Stepwise edits to a 94-residue minibinder against the Yarrowia protein YALI0C03443p

The target was YALI0C03443p from Yarrowia; the sequence used may be one domain of the full protein.

Target sequence: MHGRLDNFFAERPYLPHLRSHDNSLTQDAKPTGAPFAPPMDLYDNEKQYLIHLSLPGVFPDDLEVETDADLRLITVKGVFRNPYEDMNENLRINERRSGAFERQIKFPKGTVVEEDNISAKLTNGVLEISLKKVEGKEREVRRIKVECC

The starting design was a minibinder of 94 residues.

Starting binder sequence: EYDLFDFAEDIFLQVLESLGYNIDEDKDDYDTYFSPQTYYYKDKDGKEYKYKVFQLYIYYNDDDDDDDDKYFLFKMIYNYKQDEILYFELEIRQ

Folding the sequences together gives this model.
């Protein structure tokens, strides 16, 4: 379901100018053979966010997990190595991606993203990131006390 | 300051409001998850650029629809170098 960008955004004065029909830069900028973003699942329950990234063949030394508490952001960076680069002239079917990758997760408002609440482990090609939720401060609801005469 | 993730969310919420969803007055009725994909592009001179495809998931709870949460997936291709939205699409699921 594609939006009608030119008409829609032209009637919204505080939106940036959008050029959905700008064709040549978009097509020329499209990556060819570029790294594919690894697939990801996110679970959200009362105790934690649990994130799974499919990272087959990624070494822990090639993997970085970064946080930004102000932006409520976790960034996962790494590289899919190609140990058979010397055989590239013999490559006939190339469905796997290699090279650098980056995935980011920005969490909902009120989420505390701090290193003390985060753990990460890589098992059988799956990176699991756990972000523990901080109790009692996730949401602030202010109640006005009604006094009786 | 306004960051790119908040900018993308604001656009998305305005699109949803224009489609008739009431989401701007009660922010507890939805949760927003951003999962950008980063793509690297090399030009003919070997210079490397990157751009992001934003995938924004909005889980919306209509308080009278007790068993089904609506799920919106917004994809936006943003050209960081030119400060320009190149593509967007919206998918609605239940």
């Amino acid at each position: 379901m594609h939006g009608r960008l030119d008409n829609f955004f032209a009637e919204r004065p505080y939106l940036p100018h959008l050029r959905s029909h700008d064709n040549s830069l978009t097509q020329d900028a499209k990556p060819t053979g570029a790294p594919f973003a690894p697939p990801m699942d996110l679970y959200d329950n009362e105790k934690q966010y649990l994130i799974h990234l499919s990272l087959p063949g990624v070494f822990p030394d090639d993997l970085e997990v970064e946080t930004d508490a102000d932006l409520r952001l976790i960034t996962v960076k790494g590289v899919f190595r190609n140990p058979y680069e010397d055989m590239n002239e013999n490559l006939r079917i190339n469905e796997r991606r290699s090279g650098a990758f980056e995935r980011q997760i920005k969490f909902p408002k009120g989420t505390v993203v701090e290193e003390d609440n985060i753990s990460a482990k890589l098992t059988n090609g799956v990176l699991e990131i756990s972000l523990k939720k901080v109790e009692g401060k996730e949401r602030e609801v202010r109640r006005i006390k009604v006094e009786c005469c | 300051e306004y960051d790119l993730f908040d900018f993308a969310e604001d656009i998305f919420l305005q699109v949803l409001e224009s489609l008739g969803y009431n989401i701007d007055e009660d922010k507890d009725d939805y949760d927003t998850y951003f999962s950008p994909q980063t793509y690297y592009y090399k030009d003919k001179d070997g210079k490397e650029y990157k751009y992001k495809v934003f995938q924004l998931y909005i889980y919306y709870n209509d308080d009278d629809d007790d068993d089904d949460d609506k799920y919106f997936l917004f994809k936006m291709i943003y050209n960081y170098k030119q400060d320009e939205i190149l593509y967007f699409e919206l998918e609605i699921r239940q």

Everything said here about binding rests on computed structure predictions, and none of it has been measured. In the predicted starting complex, the binder's first strand lay along the target strand that includes Phe101 to Phe107. Binder Phe34 paired backbone to backbone with target Lys106, and Ser35 and Pro36 made backbone hydrogen bonds to target Arg103. Binder Tyr33 packed on target Leu42, Asp44, Tyr49 and Pro108 and also hydrogen-bonded to Asp44. From the first helix, binder Phe5 packed on target Leu73 and Lys106, while Asp3, just before that helix, formed a salt bridge with Lys106. Binder Lys52 paired with target Glu102. On the fourth strand, binder Phe88 packed on target Phe9, and Glu84 sat near target Asp22, a like charge. Each step below was compared with the baseline, meaning the best design up to that point.

Step 1 made the edit Leu90Arg on the binder's fourth strand. It was predicted to be tolerated, with no real change in expected binding, and the baseline stayed as it was. Neither the old leucine nor the new arginine held a steady contact with the target, although the predicted pose shifted. A side chain with little to do at the interface probably has little to lose when it is swapped.

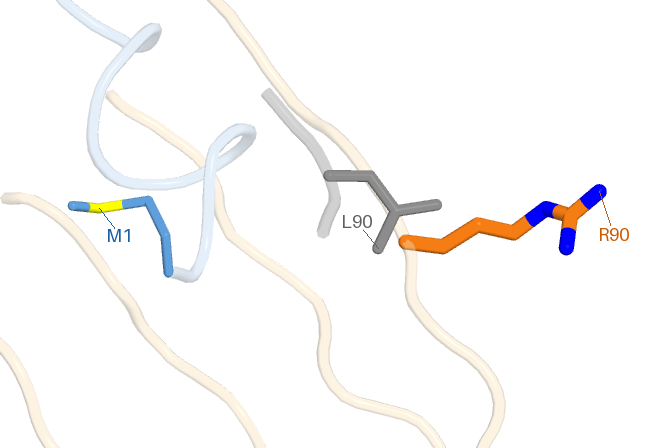
Close-up of Leu90Arg, with the old side chain in gray, the new one in orange and target Met1 in blue. Dashes in these pictures mark polar contacts in a single prediction; some don't hold up in repeat predictions, and the text doesn't count them.

Step 2 combined Ile11Val on the first helix with Ile92Arg near the end of the fourth strand. The pair was predicted to diminish binding, so the baseline was kept. Neither isoleucine had a steady target contact beforehand, and the model found no dependable placement for the edited binder. The contacts therefore do not explain the loss, and the two edits cannot be separated.

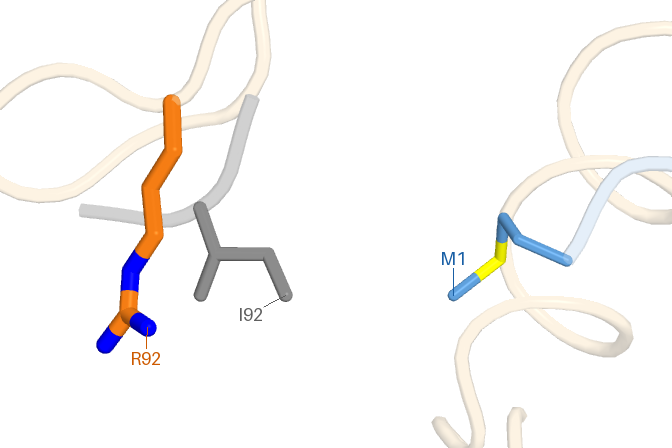
Close-up of Ile92Arg, with target Met1 shown.

Step 3 paired Phe7Tyr on the first helix with Gln37Asp on the first strand. By the model, this version was less likely to bind, and it was not carried forward. Phe7 had made no steady contact, whereas Gln37 had packed on target Ala37 and Arg103. No reliable pose emerged for the double edit, so it is unclear what the aspartate would have touched or which edit did the harm.

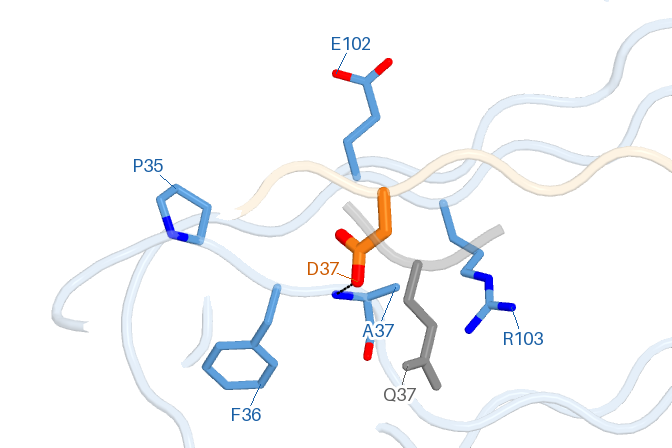
Close-up of Gln37Asp, with target Pro35, Phe36, Ala37, Glu102 and Arg103 shown.

Step 4 tested Ser35Asp in the middle of the binder's first strand. The edit was predicted to be damaging, and the baseline did not change. Ser35 had hydrogen-bonded to target Arg103 through its backbone and through a further hydrogen bond. An acid might have been expected to suit an arginine, but the model could not place the edited binder with confidence. Opposite charge alone was evidently not enough here, and the contacts do not say why.

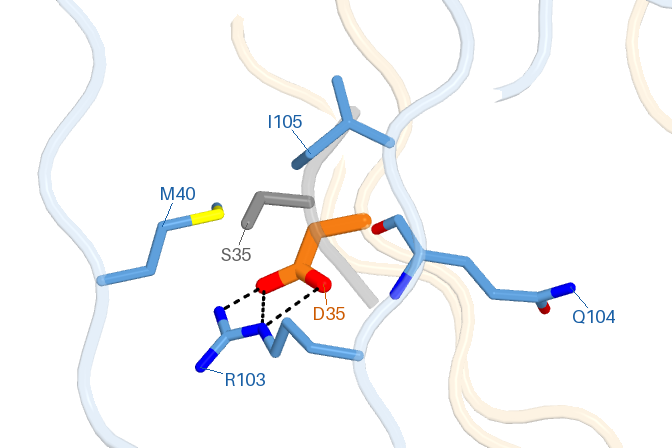
Close-up of Ser35Asp, with target Met40, Arg103, Gln104 and Ile105 shown.

Step 5 introduced Gln55Phe on the second strand. Binding was predicted to be less likely, and the edit was dropped. Gln55 had no steady contact with the target, and the phenylalanine gained none that could be trusted. One possible reason is that a large nonpolar side chain replaced a polar one where no target partner was established.

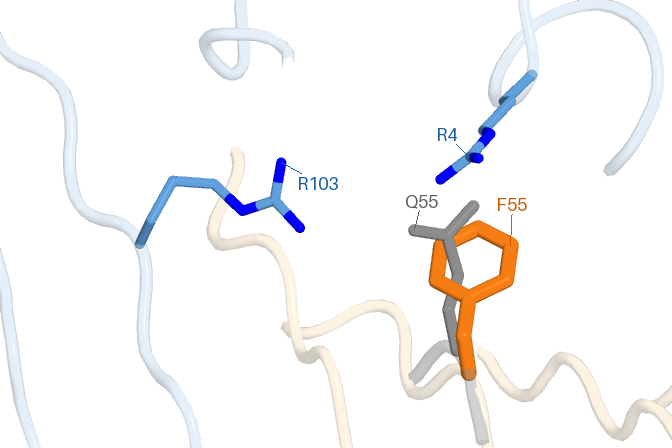
Close-up of Gln55Phe, with target Arg4 and Arg103 shown.

Step 6 changed two fourth-strand residues together, Phe88Tyr and Leu90His. The model saw no meaningful difference in the likelihood of binding, and the baseline stayed in place. Phe88 had packed on target Phe9, while Leu90 had no steady contact. The new pose was too uncertain to show whether Tyr88 kept the aromatic packing, so the contacts leave this neutral result unexplained.

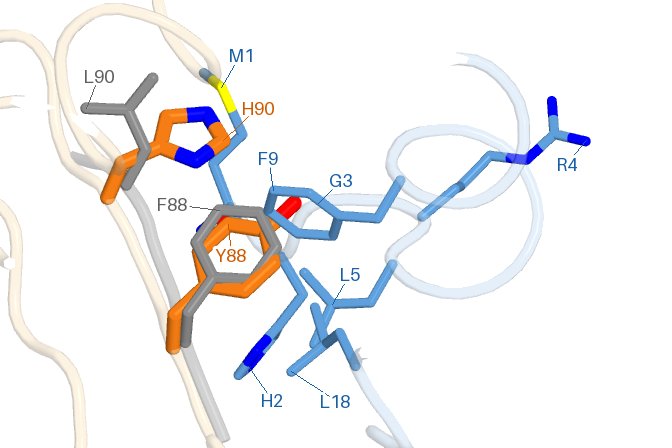
Close-up of Phe88Tyr and Leu90His, laid onto the earlier design's pose, with target Met1, His2, Leu5, Phe9 and Leu18 among the residues shown.

Step 7 made the edit Phe5Tyr on the first helix. It was predicted to diminish binding, and Phe5 was retained. Phe5 had packed on target Leu73 and Lys106, and those contacts could not be confirmed once tyrosine took its place. The two side chains differ only by a hydroxyl, so the added polarity beside nonpolar Leu73 may have been unwelcome.

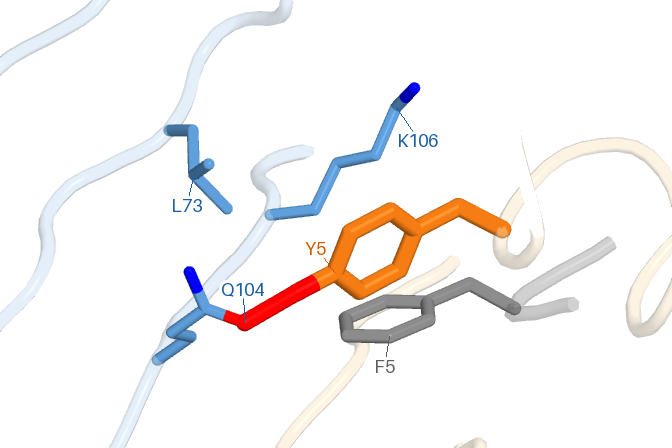
Close-up of Phe5Tyr, with target Leu73, Gln104 and Lys106 shown.

Step 8 joined Tyr41Lys, at the end of the first strand, with Glu89Gly on the fourth. Together they were predicted to be advantageous, and both edits entered the baseline. Tyr41 had packed on target Ala29; after a shift in pose, Lys41 only grazed target Ser24 and Leu25. Position 89 had no steady contact before or after. Since direct contacts became lighter, not richer, they do not account for the gain, and neither edit can be credited alone.

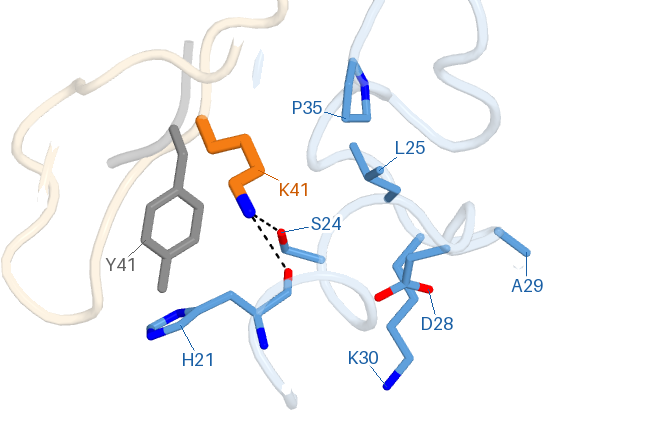
Close-up of Tyr41Lys, with target Ser24, Leu25, Asp28 and Ala29 among the residues shown.

Step 9 combined Asp31Glu on the first strand with Leu86Val on the fourth. The result was less likely to bind, by the model, and the baseline was unchanged. Asp31 had packed on target Pro108 while lying close to Asp44, a like charge, and Leu86 had lightly touched target His17, Leu18 and Arg19. Both edits were small and kept the chemical character of the residue, yet no trustworthy pose came back. The cause remains open.

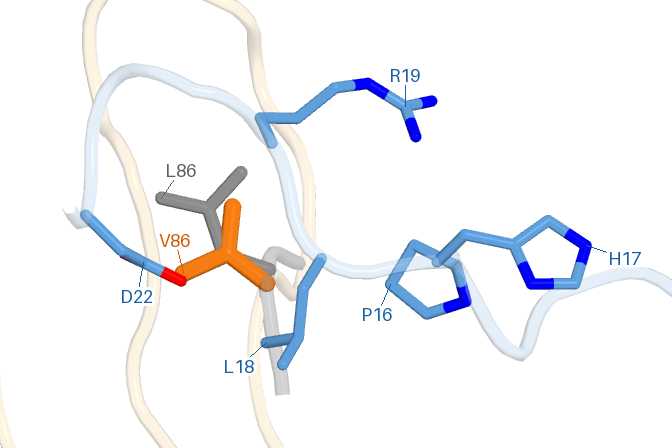
Close-up of Leu86Val, laid onto the earlier design's pose, with target His17, Leu18, Arg19 and Asp22 among the residues shown.

Step 10 paired Ser18Gly on the first helix with Tyr33Pro on the first strand. This was predicted to be severely damaging, and neither edit was kept. Ser18 had only brushed target Phe8, but Tyr33 had packed on target Leu42, Asp44, Tyr49 and Pro108 and hydrogen-bonded to Asp44. The model no longer gave a dependable pose. Loss of the large aromatic ring at position 33 is a likely contributor, though the glycine was never tested separately.

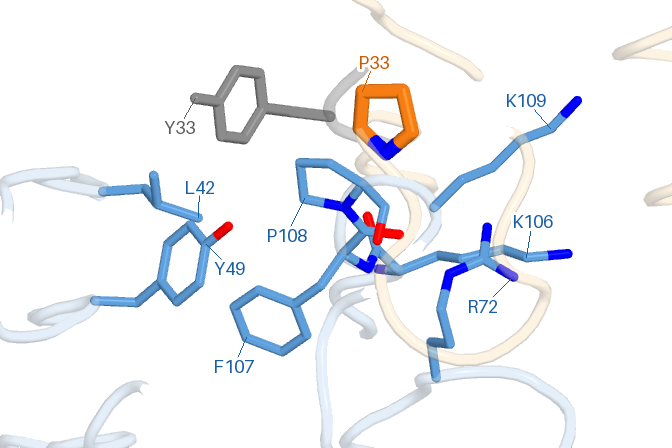
Close-up of Tyr33Pro, laid onto the earlier design's pose, with target Leu42, Tyr49, Lys106 and Pro108 among the residues shown.

Step 11 brought together Pro36Gly on the first strand and Phe88Lys on the fourth. The pair was predicted to boost binding, and both edits joined the baseline. Gly36 kept the backbone hydrogen bond to target Arg103 and gained backbone pairing with target Gln104, in place of proline's packing there. Unlike proline, glycine has a backbone NH, which may have favored this pairing. Lys88 gave up Phe88's packing on target Leu5 and Phe9 without a steady replacement. The pose shifted, Thr38 gained a hydrogen bond to Gln104, and Ser35 lost its hydrogen bonds to Arg103. The separate effects of the two edits remain unknown.

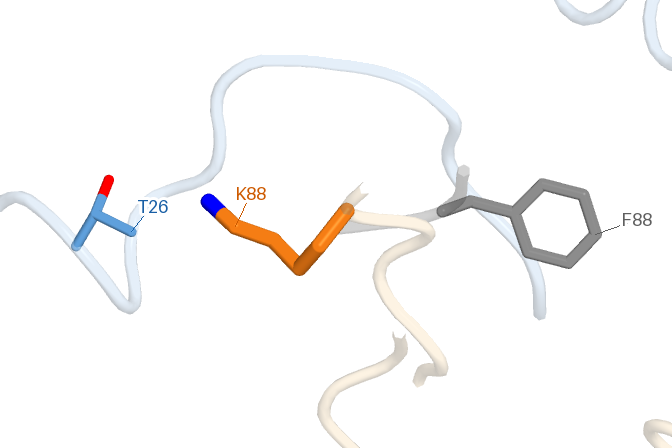
Close-up of Phe88Lys, with the old binder laid onto the new pose and target Thr26 shown.

Step 12 tried Asp6Tyr on the first helix. Predicted binding became less likely, and Asp6 stayed. The aspartate had formed salt bridges with target Arg72 and Lys106; the tyrosine made only slight contact with target Leu71. Although Ser35 regained a hydrogen bond to Arg103 in the shifted pose, losing a negative charge between two basic residues probably cost more.

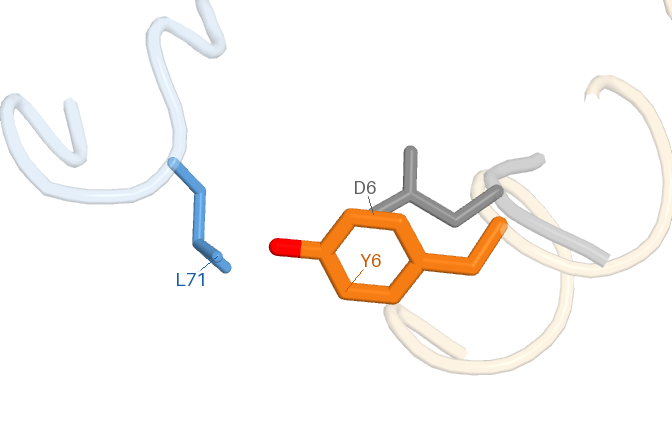
Close-up of Asp6Tyr, with the old binder laid onto the new pose and target Leu71 shown.

Step 13 returned to the first strand with Tyr33Phe. It was predicted to be advantageous and became part of the baseline. Phe33 kept the packing on target Leu42, Asp44, Tyr49 and Pro108 but gave up the hydrogen bond to Asp44. Binder Ile11 also gained packing on target Leu15. The ring appears to matter more here than the hydroxyl, which may have been poorly suited to largely nonpolar surroundings.

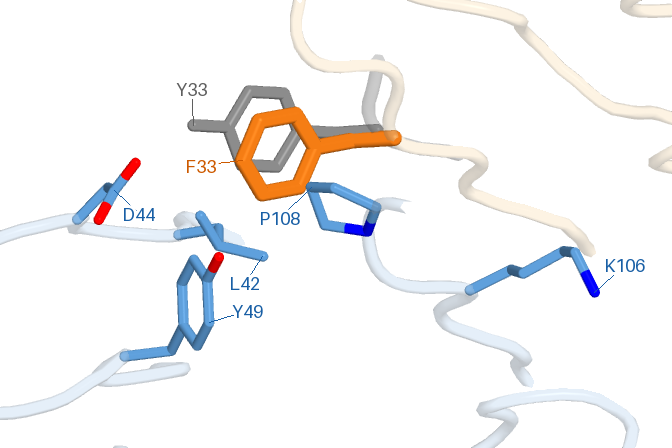
Close-up of Tyr33Phe, with target Leu42, Asp44, Tyr49, Lys106 and Pro108 shown.

Step 14 combined Phe5Leu on the first helix with Leu86Ala on the fourth strand. The model rated the design about as likely to bind as before, so the baseline held. Leu5 still packed on target Lys106 but lost Leu73, and Ala86 lost Leu86's packing on target Arg19 and His21. As the pose shifted, Asp3 and Ile11 gave up contacts too, while binder Tyr2 moved onto Leu73 and Gln104. Those new contacts may have offset the losses.

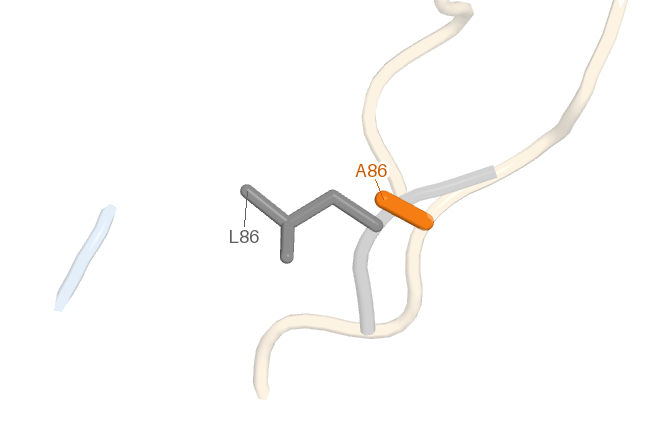
Close-up of Leu86Ala, with the old binder laid onto the new pose and no target residue close enough to be drawn.

Step 15 trimmed a first-strand side chain with Phe34Ala. Binding was predicted to become more likely, and the edit was adopted. Ala34 preserved both the backbone pairing with target Lys106 and some packing on it. Nearby, Phe5 gained packing on target Gln104 and Gln37 on Glu102, while Gln37 lost a hydrogen bond to Arg103. The large ring was evidently not needed for the main contact at this position, and the smaller side chain may have let its neighbors settle better.

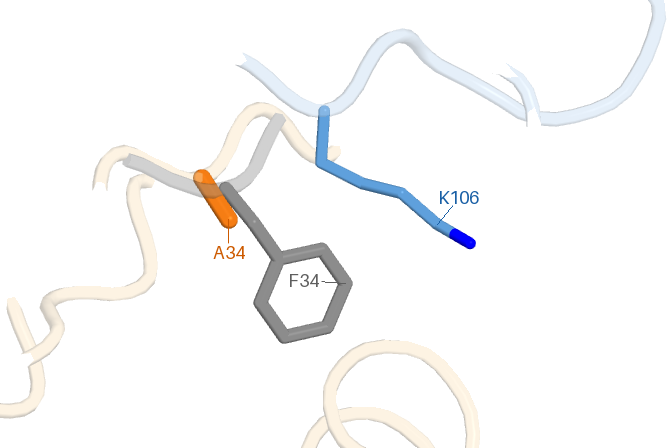
Close-up of Phe34Ala, with target Lys106 shown.

Step 16 exchanged one nonpolar side chain for another, Ile11Leu, on the first helix. The edit was predicted to be tolerated, without a gain, and Ile11 remained in the baseline. Ile11 had packed on target Leu18; Leu11 kept that contact and added target Leu15. Similar size and greasiness plausibly explain the near-equal result.

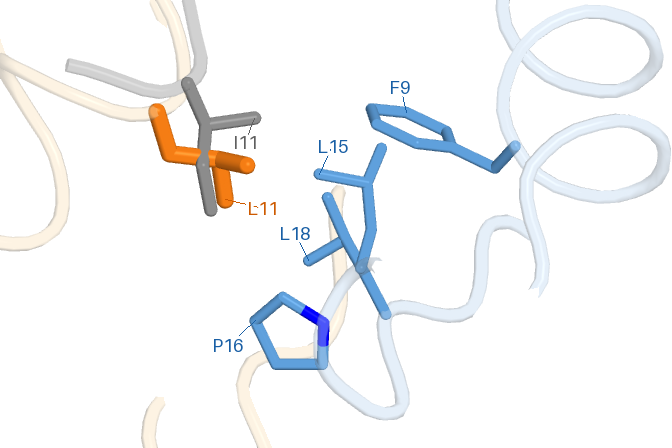
Close-up of Ile11Leu, with target Phe9, Leu15, Pro16 and Leu18 shown.

Step 17 reversed a charge on the fourth strand with Glu84Arg. No clear change in binding was predicted, and the baseline was left alone. Glu84 had by then packed on target Arg19 and formed a salt bridge with it. Arg84 lost both and, in a shifted pose, lightly touched target Asp6 and Asn7. Binder Ile11, Val15 and Ser18 also lost packing. Proximity to the acidic Asp6 may have compensated in part, but the contacts do not fully explain why so much loss was tolerated.

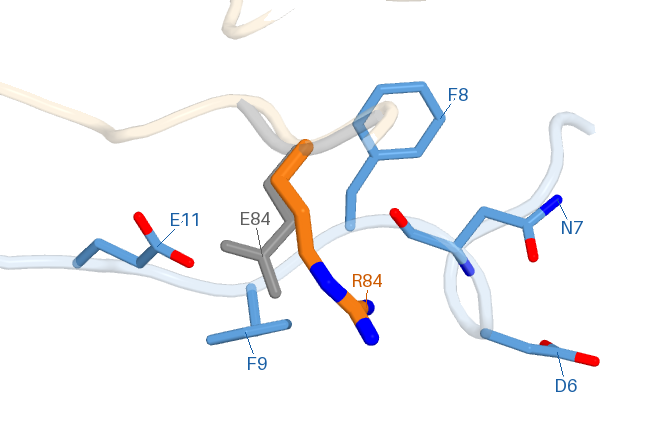
Close-up of Glu84Arg, with the old binder laid onto the new pose and target Asp6, Asn7, Phe8, Phe9 and Glu11 shown.

Step 18 put Glu9Lys on the first helix together with Gln37Asp on the first strand. The combination was much less likely to bind, by the model, and was not kept. Glu9 had formed a salt bridge with target Lys109, which Lys9, carrying the same charge as that residue, did not replace. Asp37 gained a salt bridge with target Arg97 but lost Gln37's hydrogen bonds to Glu102 and Gln104. The pose shifted, and Asp6 lost its salt bridges with Arg72 and Lys106. Weaker charge pairing along the helix is a plausible reason, though the two edits were not separated.

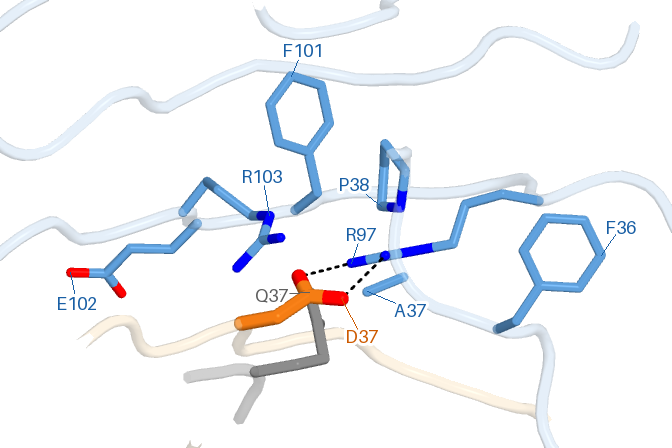
Close-up of Gln37Asp, with target Ala37, Arg97, Glu102 and Arg103 among the residues shown.

The best design was therefore the one reached at step 15, carrying Tyr33Phe, Phe34Ala, Pro36Gly, Tyr41Lys, Phe88Lys and Glu89Gly. It was predicted to be far more likely to bind than the starting design, with a confidently modelled interface.

Best binder sequence: EYDLFDFAEDIFLQVLESLGYNIDEDKDDYDTFASGQTYYKKDKDGKEYKYKVFQLYIYYNDDDDDDDDKYFLFKMIYNYKQDEILYKGLEIRQ

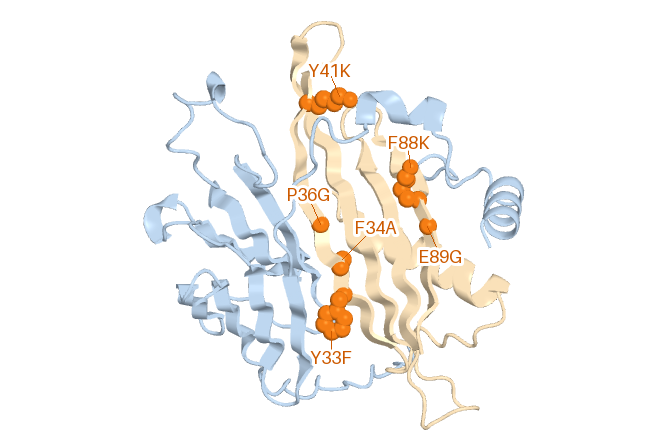
The whole final complex, with the target in pale blue, the binder in pale orange and the side chains that differ from the start as orange spheres.

Taken together, the predictions favor a binder that pairs an edge strand with target residues Glu102 to Lys106 and lays an acidic, partly nonpolar helix beside it. On the strand, position 33 favors a large aromatic without a hydroxyl, set against target Leu42, Tyr49 and Pro108. Position 34 can be small, because its backbone does the pairing. Glycine at 36 fits that pairing, though it was tested only alongside Phe88Lys. Position 35 is best left as serine, and glutamine at 37 looks safer than aspartate, which appeared only in losing pairs.

On the helix, Asp6 is favored for its pairing with target Arg72 and Lys106. Glu9 probably helps in the same way with Lys109, although its replacement was never tested alone. Position 5 favors a nonpolar side chain: phenylalanine served well, tyrosine was predicted to be worse, and leucine was tolerated in company with another edit. Position 11 accepts isoleucine or leucine against target Leu18.

The fourth strand looks more forgiving. Position 90 tolerated arginine, position 84 tolerated a reversed charge, and lysine at 88 was compatible with a gain. What the predictions advise against is proline at 33, loss of the helix's acidic residues facing the target's basic ones, and a bulky nonpolar residue at 55, where no clear partner awaits it.